# Editing a nanobody against a Variovorax lysozyme inhibitor

Target, a lysozyme inhibitor from Variovorax (possibly one domain of it): MQKAWLKALGPRETDRWLVRREGPAPEPQWVTVDGTRYLLHAFCKPHDCHDNNAIALYDQGSGGIYGLVQRDGRNKLVGAPPPALAPQLERLWREQWRQKN

Starting binder, a 124-residue nanobody (VHH): QVQLVESGGGLVQAGDSLTLSCAASGRTLIIARMGWFRQHPGKEREFVASISSFFDRTYYADSVKGRFTISRDDVKNMVYLQMNSLKPEDTAVYYCAARRLRERGDTSPPEDYWGQGTQVTVSS

Predicted structure:
């Protein structure tokens, strides 16, 4: 998973909370999106989670990983997700980081 | 569908070290994290340490921080508890435990798996 995540982020990413996923992180969960089962990961930057956070969908079968990263309040897709997955990543991101749990 | 078997317990002297092992078998890909609990005579089980299956994250009870180290071997499906500087107060039955990954939105009670326990006795 970590190697696939680093590939999805790209070689220029150096922020520790993104590269090493060292910030607050809830337990991963299973989620099914359009018939495909993913392991959903979420984590954020210590002391600055509101505007610096991420989600990632990991497919254990393929080893592929797709994510949505918010940095300084700006969202970016990572891992070149298929176009149909992008709105689902945005939905899951809002559920995780913008709705009460 | 997950079975946990502890080993490595025994009688030691205060100040000694001991390594507990937990072998997991069955559907181990569904495990979110594994850990150790202990039960002192006449008391309820208490948390000792846990390790995530997917992150390099460990948690320790305050009473064991700096003395105990939890680790895993994903090839062997093993979790270890290295116990250093043992005290008589560490005397207990030690249980390996595993927590199942949950579906997002699942509101049912958590499903946990438990081993049979291994006795650790630390004499003064």
């Amino acid at each position: 998973m970590q190697k696939a995540w680093l590939k999805a982020l790209g070689p220029r990413e150096t922020d520790r909370w993104l590269v090493r996923r060292e910030g607050p992180a809830p337990e991963p969960q299973w989620v099914t999106v359009d018939g495909t089962r993913y392991l959903l990961h979420a984590f954020c930057k210590p002391h600055d989670c509101h505007d610096n956070n991420a989600i990632a969908l990991y497919d254990q079968g393929s080893g592929g990983i797709y994510g949505l990263v918010q940095r300084d309040g700006r969202n970016k897709l990572v891992g070149a997700p298929p176009p149909a997955l992008a709105p689902q990543l945005e939905r899951l991101w809002r559920e995780q980081w913008r709705q009460k749990n | 569908q997950v079975q946990l078997v502890e080993s490595g317990g025994g009688l030691v002297q205060a100040g000694d070290s001991l390594t507990l092992s937990c072998a997991a078998s069955g559907r181990t890909l569904i495990i979110a994290r594994m850990g150790w609990f202990r039960q002192h005579p006449g008391k309820e089980r208490e948390f000792v340490a846990s390790i995530s299956s997917f992150f390099d994250r460990t948690y320790y009870a305050d009473s064991v921080k700096g003395r105990f180290t939890i680790s895993r071997d994903d090839v062997k499906n093993m979790v270890y508890l290295q116990m250093n500087s043992l005290k008589p107060e560490d005397t207990a039955v030690y249980y390996c435990a595993a927590r199942r990954l949950r579906e997002r939105g699942d509101t049912s009670p958590p499903e946990d798996y438990w081993g049979q326990g291994t006795q650790v006795t630390v004499s003064s």

The site has a loop running from target R21 to P28, which includes the acidic E27 and leads into a strand at Q29, W30 and V31. Beside these lie strand residues R37, L39, L40 and H41, helix residues L92 and E95, and Q60 in another loop. At the start, the binder's CDR1 meets E27, CDR2 covers the R21–P28 loop, and CDR3 runs along W30.

Numbering is sequential along each chain, not by an antibody scheme. All structures and binding effects here are computed, not measured. Each step edits the template, meaning the best design so far, and is compared with it.

## CDR2 and CDR3 along the loop and strand

Step 1 is R57M in CDR2, where the arginine hydrogen-bonds to the backbone of target R21 and G23. Predicted affinity falls, and the complex cannot be modelled reliably. Methionine is long too, but probably cannot stand in as a hydrogen-bond donor.

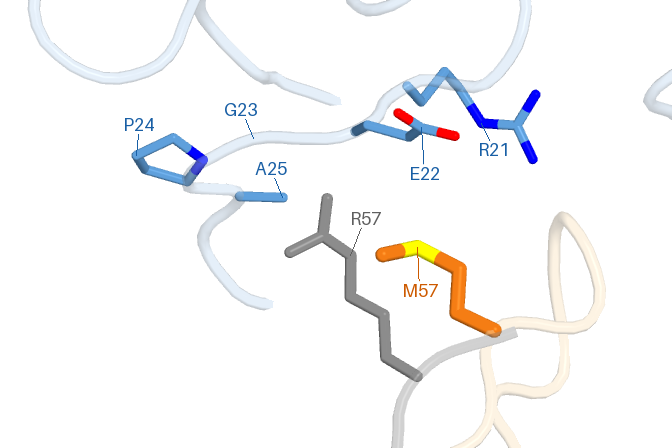
R57M near target R21 and G23, with the old side chain gray, the new one orange and target residues blue. Dashes in these pictures mark polar contacts in a single prediction; some don't hold up in repeat predictions, and the text doesn't count them.

Step 2 combines F54W, R99N, E103D and R104V. Binder F54 rests on target P28, L39 and H41, R99 grazes E27, and E103 lies against W30 while forming a salt bridge with R37. Binder R104 pairs its backbone with target W30, contacts Q29 and L40, hydrogen-bonds to Q29 and Q96, and makes a salt bridge with E95. The predicted effect is negative, with no dependable placement of the binder. Shortening both charged partners of target R37 and E95 may hurt, but no edit can be singled out.

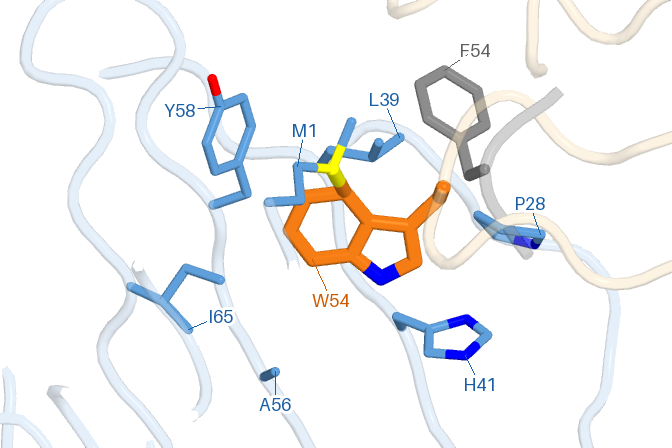
F54W, with target P28, L39 and H41.

Step 3, R57S, returns to the arginine that bonds to the backbone of target R21 and G23. Predicted affinity is lower and the binding mode uncertain. Serine can donate a hydrogen bond but is likely too short, so with step 1 this suggests that both reach and polarity matter.

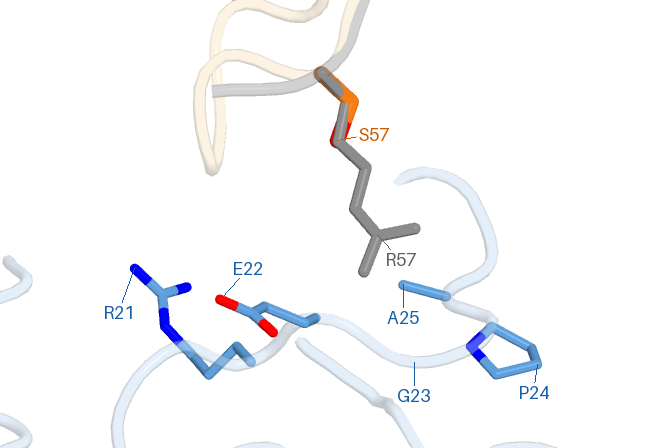
R57S laid onto the template's pose, beside target R21 to A25.

Step 4 makes R104M, replacing the arginine that touches target Q29, W30, L40, E95 and Q96. Predicted affinity drops, and no trustworthy complex emerges. Methionine preserves the greasy stem but offers target E95 no polar partner, a plausible cause.

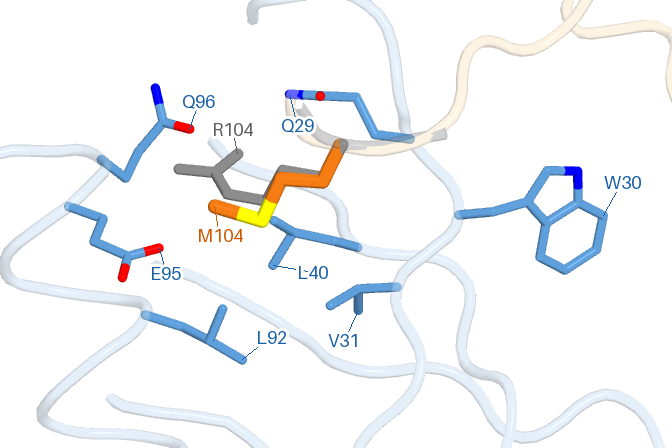
R104M among target Q29, L40, E95 and Q96.

## CDR1 and the helix-facing side of CDR3

Step 5 is L29S in CDR1, where the leucine only brushes target W30. Predicted affinity rises, and this design becomes the template. The serine lightly touches target W30 and Q60, too little to explain the gain. A small polar residue may simply suit the edge of the interface better.

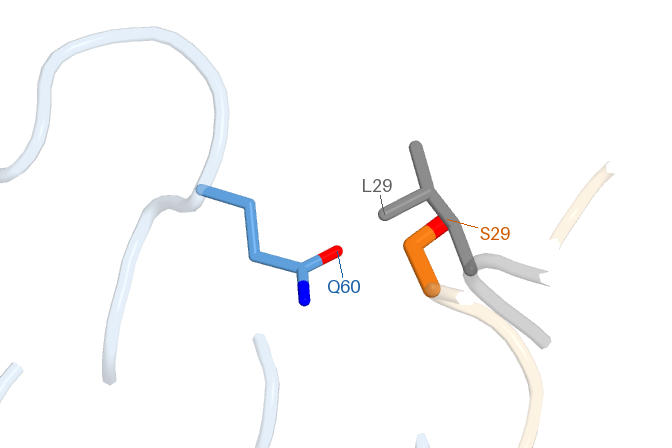
L29S near target Q60.

Step 6 tries R104Y, at the arginine that bridges to target E95 and bonds to Q29 and Q96. Predicted affinity is lower. The tyrosine keeps the backbone pairing with target W30, sits against Q29, V31, L40, L92 and E95, and hydrogen-bonds to E95. Elsewhere, binder F55 gains target H41 and binder A32 loses E27. In this template, the wider nonpolar contact apparently does not repay the lost salt bridge and glutamine bonds.

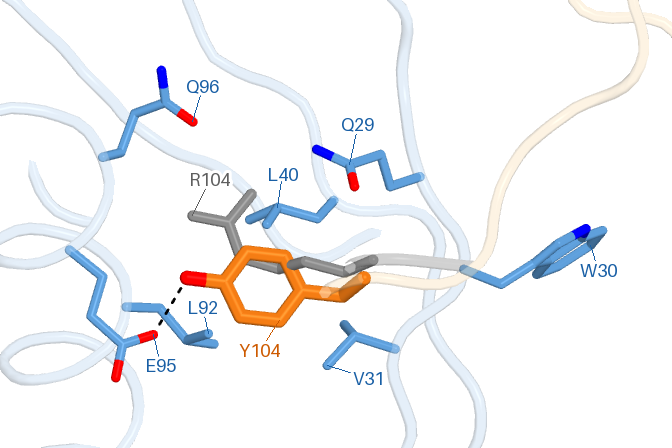
R104Y, with target V31, L40, L92 and E95.

## Around target E27 and P28

Step 7 brings R33N, R57N, L101F and R102S. In the template, R33 forms a salt bridge with target E27, R57 bonds to the G23 backbone, L101 lies on P28, W30 and L39, and R102 pairs its backbone with W30. Predicted affinity falls sharply, leaving no credible pose. Removing so many arginines is a reasonable suspect, though the edits cannot be separated.

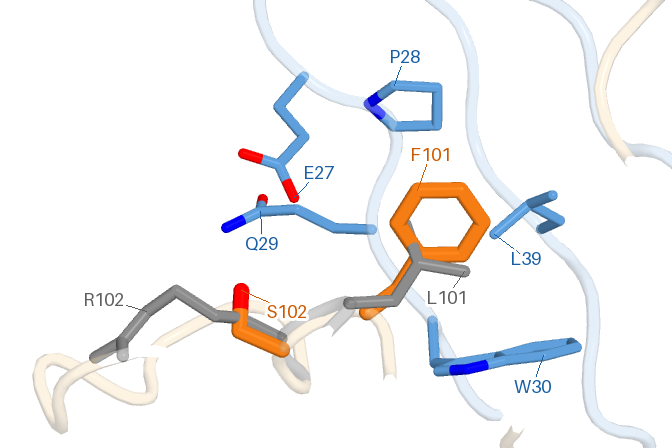
L101F and R102S, with target E27 to W30 and L39.

Step 8 is R33H alone, at the CDR1 partner of target E27. The predicted effect is strongly negative, and the binder cannot be placed with confidence. Histidine is shorter and mostly neutral, so the likely lesson is that this template needs a positive charge within reach of E27.

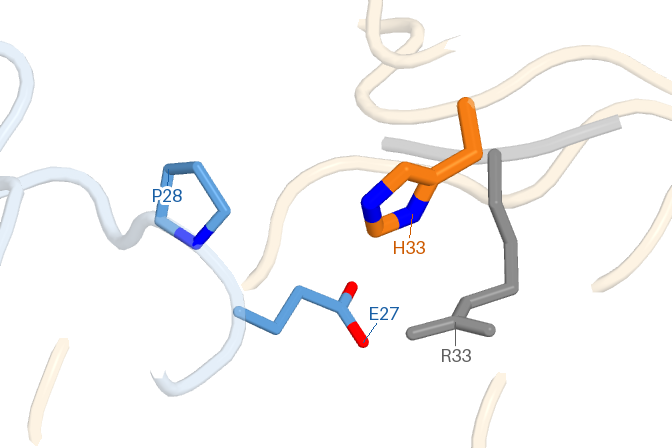
R33H beside target E27 and P28.

In step 9, F54L replaces the CDR2 ring that covers target P28, L39 and H41. Predicted affinity falls. Leucine holds target P28 and L39 and picks up M1, but loses H41, while binder F55 trades A25 and P28 for H41. A broad aromatic face probably fits this patch better.

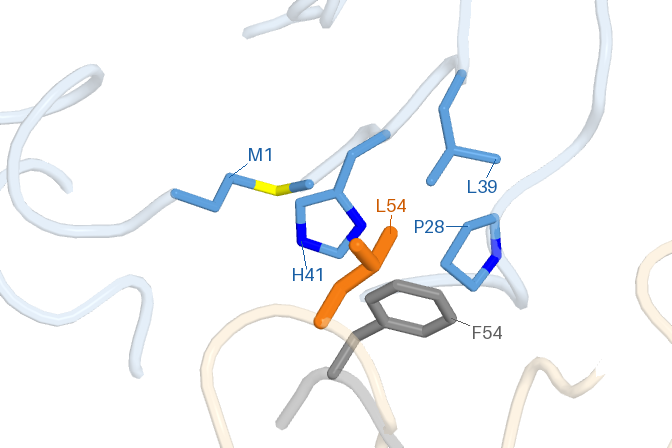
F54L, with target M1, P28, L39 and H41.

Step 10, L101V, shortens the CDR3 residue lying on target P28, W30 and L39. Predicted affinity is about the same, so the template stays. Valine keeps target W30 and L39 and exchanges P28 for Q29. Binder F54 and F55 gain target M1, F55 again moves from A25 and P28 to H41, and A32 loses E27. The position seems tolerant of a smaller hydrophobic residue.

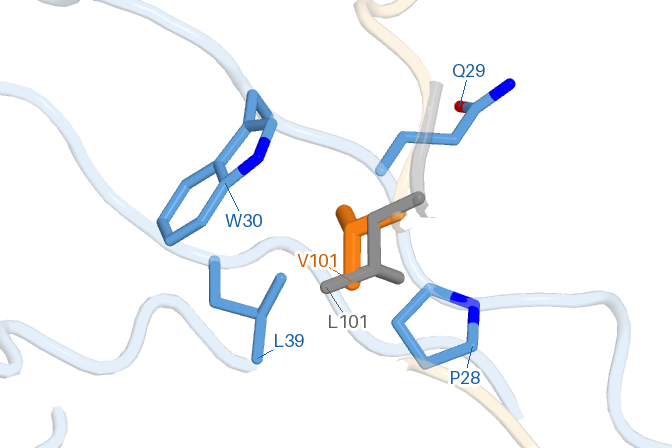
L101V against target P28, Q29, W30 and L39.

## CDR2 and CDR3 across the site

Step 11 groups F54L, R99I, R102K and R104I. Binder F54 covers target P28, L39 and H41, R99 skims E27, R102 pairs with the W30 backbone, and R104 spans Q29, W30, L40, E95 and Q96. Predicted affinity is much lower, with no reliable structure. F54L is already unfavorable alone, and isoleucine cannot hydrogen-bond to target E95, but each edit's share is unknown.

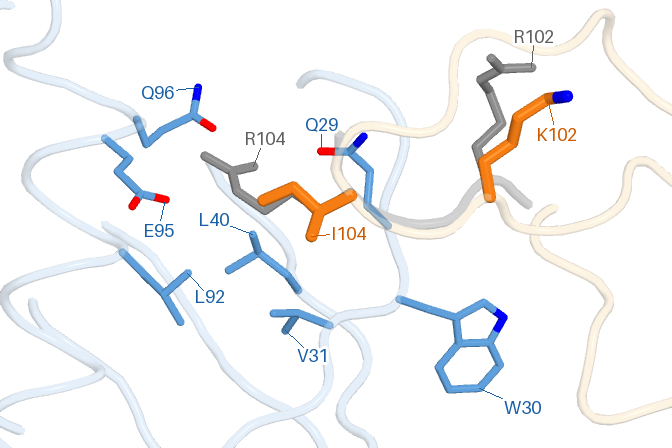
R104I and R102K, with target Q29, W30, L40 and E95.

Step 12 applies R33I, F55I, R57P and R104G. Binder R33 and R104 form the salt bridges to target E27 and E95, F55 rests on R21, A25 and P28, and R57 bonds to G23. Predicted affinity falls steeply, and the pose is unresolved. Each of these arginines has proved sensitive alone, and proline and glycine may also disturb the loops.

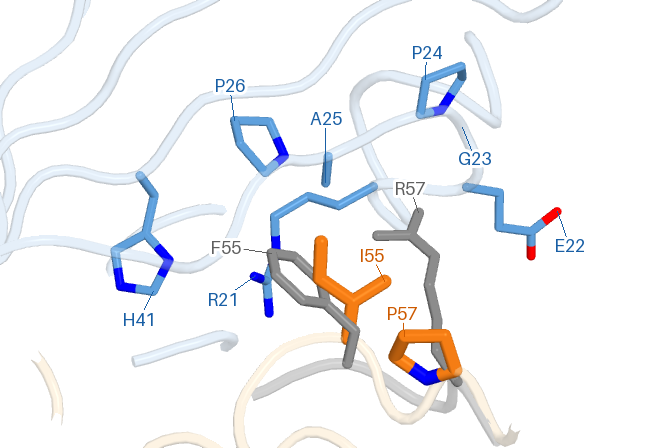
F55I and R57P laid onto the template's pose, near target R21 to P26 and H41.

Step 13 combines F54W, F55Q, L101Y and R104Y. Binder F54 touches target P28, L39 and H41, F55 touches R21, A25 and P28, and L101 touches P28, W30 and L39, while R104 reaches from Q29 and W30 to L40, E95 and Q96. The predicted effect is positive, and all these edits enter the template.

Binder W54 now lies along target A25 to P28, while Q55 just skims A25. Binder Y101 adds target E27 to the leucine's contacts, and Y104 sits as in step 6. The R33 salt bridge and R57 hydrogen bond both disappear, so neither is essential in this setting. Aromatic packing may compensate, but no single edit earns the credit. R104Y lowers predicted affinity alone, so its neighbors evidently offset or change its effect.

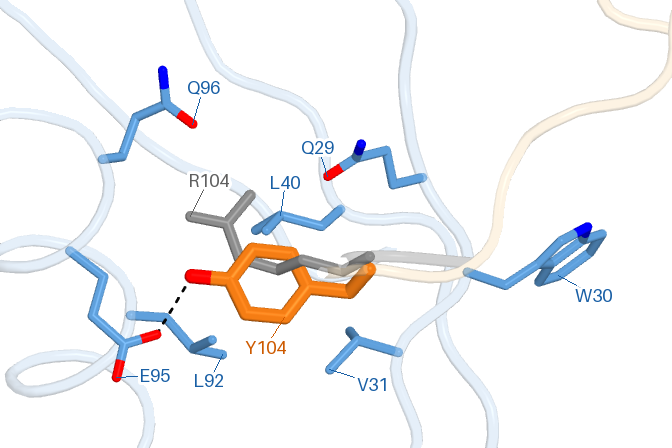
R104Y, with target Q29, V31, L40, L92 and E95.

## CDR3 around target W30 and E27

Step 14 is R102H, where the arginine's contact is a backbone pairing with target W30. Predicted affinity falls. Histidine keeps that pairing, and binder Y101 and E103 add backbone bonds to target W30 and Q29, but E103 loses side-by-side contact with W30 and Y104 with Q29. The contacts give no clear explanation.

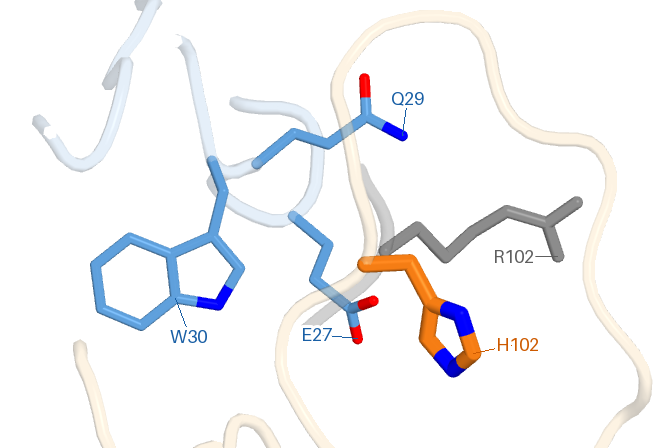
R102H near target E27, Q29 and W30.

Step 15, Y101F, removes the hydroxyl from the ring touching target E27, P28, W30 and L39. Predicted affinity is essentially unchanged, and the template keeps tyrosine. Phenylalanine makes the same contacts, suggesting that the hydroxyl adds little.

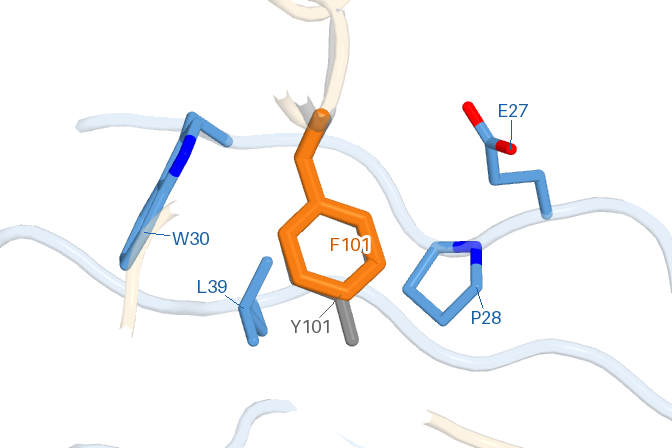
Y101F against target E27, P28, W30 and L39.

Step 16 makes R102N, again at the backbone partner of target W30. The predicted effect is strongly negative, and no convincing pose results. Asparagine could make the same backbone bond, so, together with step 14, this points to the side chain. Arginine may support the loop's shape or supply useful charge near target E27.

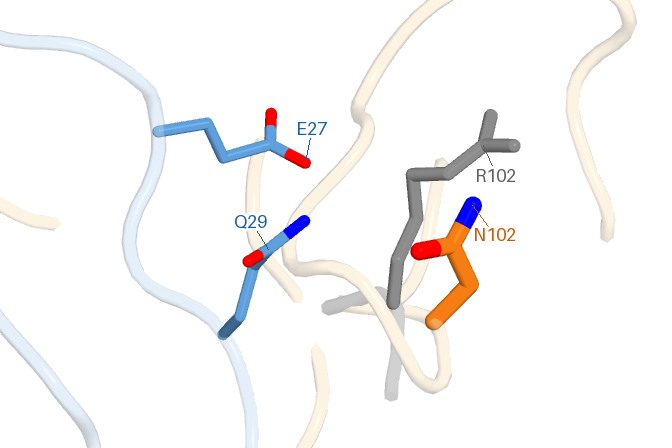
R102N laid onto the template's pose, near target E27 and Q29.

Step 17 is E111F, at a CDR3 residue with no lasting contact with the target. Predicted affinity is higher, and the edit joins the template. The phenylalanine makes no stable target contact either. However, binder R57 regains its bond to target G23, R99 settles against E27, and the Y101 backbone bonds to W30, while Y104 loses Q29. The effect is probably indirect, through loop shape or the removal of a negative charge.

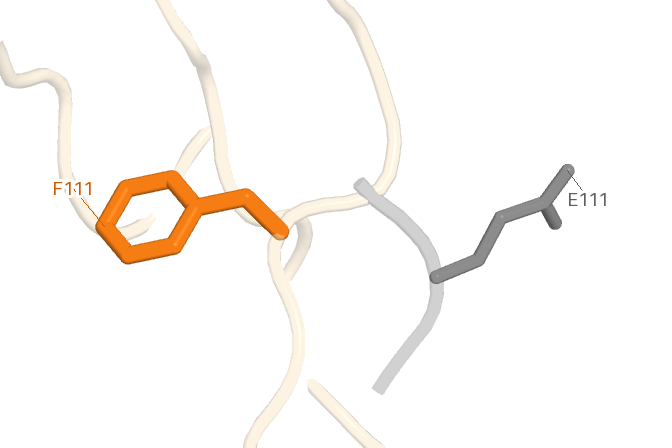
E111F, with the old binder laid onto the new pose and no target residue close enough to draw.

Step 18, R99L, replaces an arginine that now lies against target E27 and forms a salt bridge with it. Predicted affinity is far lower. Leucine only grazes E27, and binder W54 loses that residue too. Binder R33 resumes its salt bridge and Q55 bonds to the backbone of target R20 and R21, without making up the loss. R99 appears to be the better partner for E27 in this template.

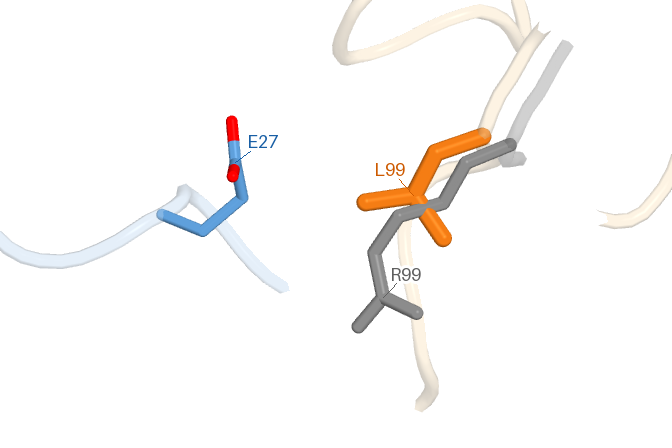
R99L beside target E27.

## What the target wants

The best design comes from step 17 and carries L29S, F54W, F55Q, L101Y, R104Y and E111F. Its predicted affinity is much higher than the starting binder's, and its interface is modelled with confidence.

Final sequence: QVQLVESGGGLVQAGDSLTLSCAASGRTSIIARMGWFRQHPGKEREFVASISSWQDRTYYADSVKGRFTISRDDVKNMVYLQMNSLKPEDTAVYYCAARRYREYGDTSPPFDYWGQGTQVTVSS

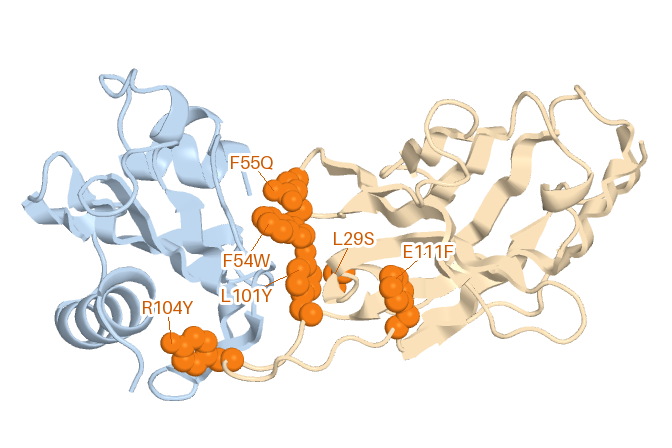
The final complex, with the target pale blue, the binder pale orange and side chains that differ from the start as orange spheres.

The predictions favor a CDR3 that pairs with the target's strand. The backbones of binder Y101, R102 and Y104 bond to target W30, and those of E103, G105 and D106 bond to Q29, while E103 also forms a salt bridge with R37. Binder 102 does best as arginine, even though its modelled contact runs through the backbone.

They also favor an arginine facing target E27, first binder R33 and later R99, and a long donor such as R57 for the G23 backbone. Binder 54 suits an aromatic ring over target P28. Binder 101 takes a nonpolar surface against W30 and L39, with some freedom in size. Binder 104 prefers a long side chain with a polar tip for target E95: arginine, or tyrosine when accompanied by the other edits of step 13. At the margins, serine at 29 and phenylalanine at 111 are predicted to help.

The predictions argue against a purely nonpolar residue at binder 57 or 104, leucine at 54, histidine or asparagine at 102, and replacing the arginine that currently holds target E27 with an uncharged residue.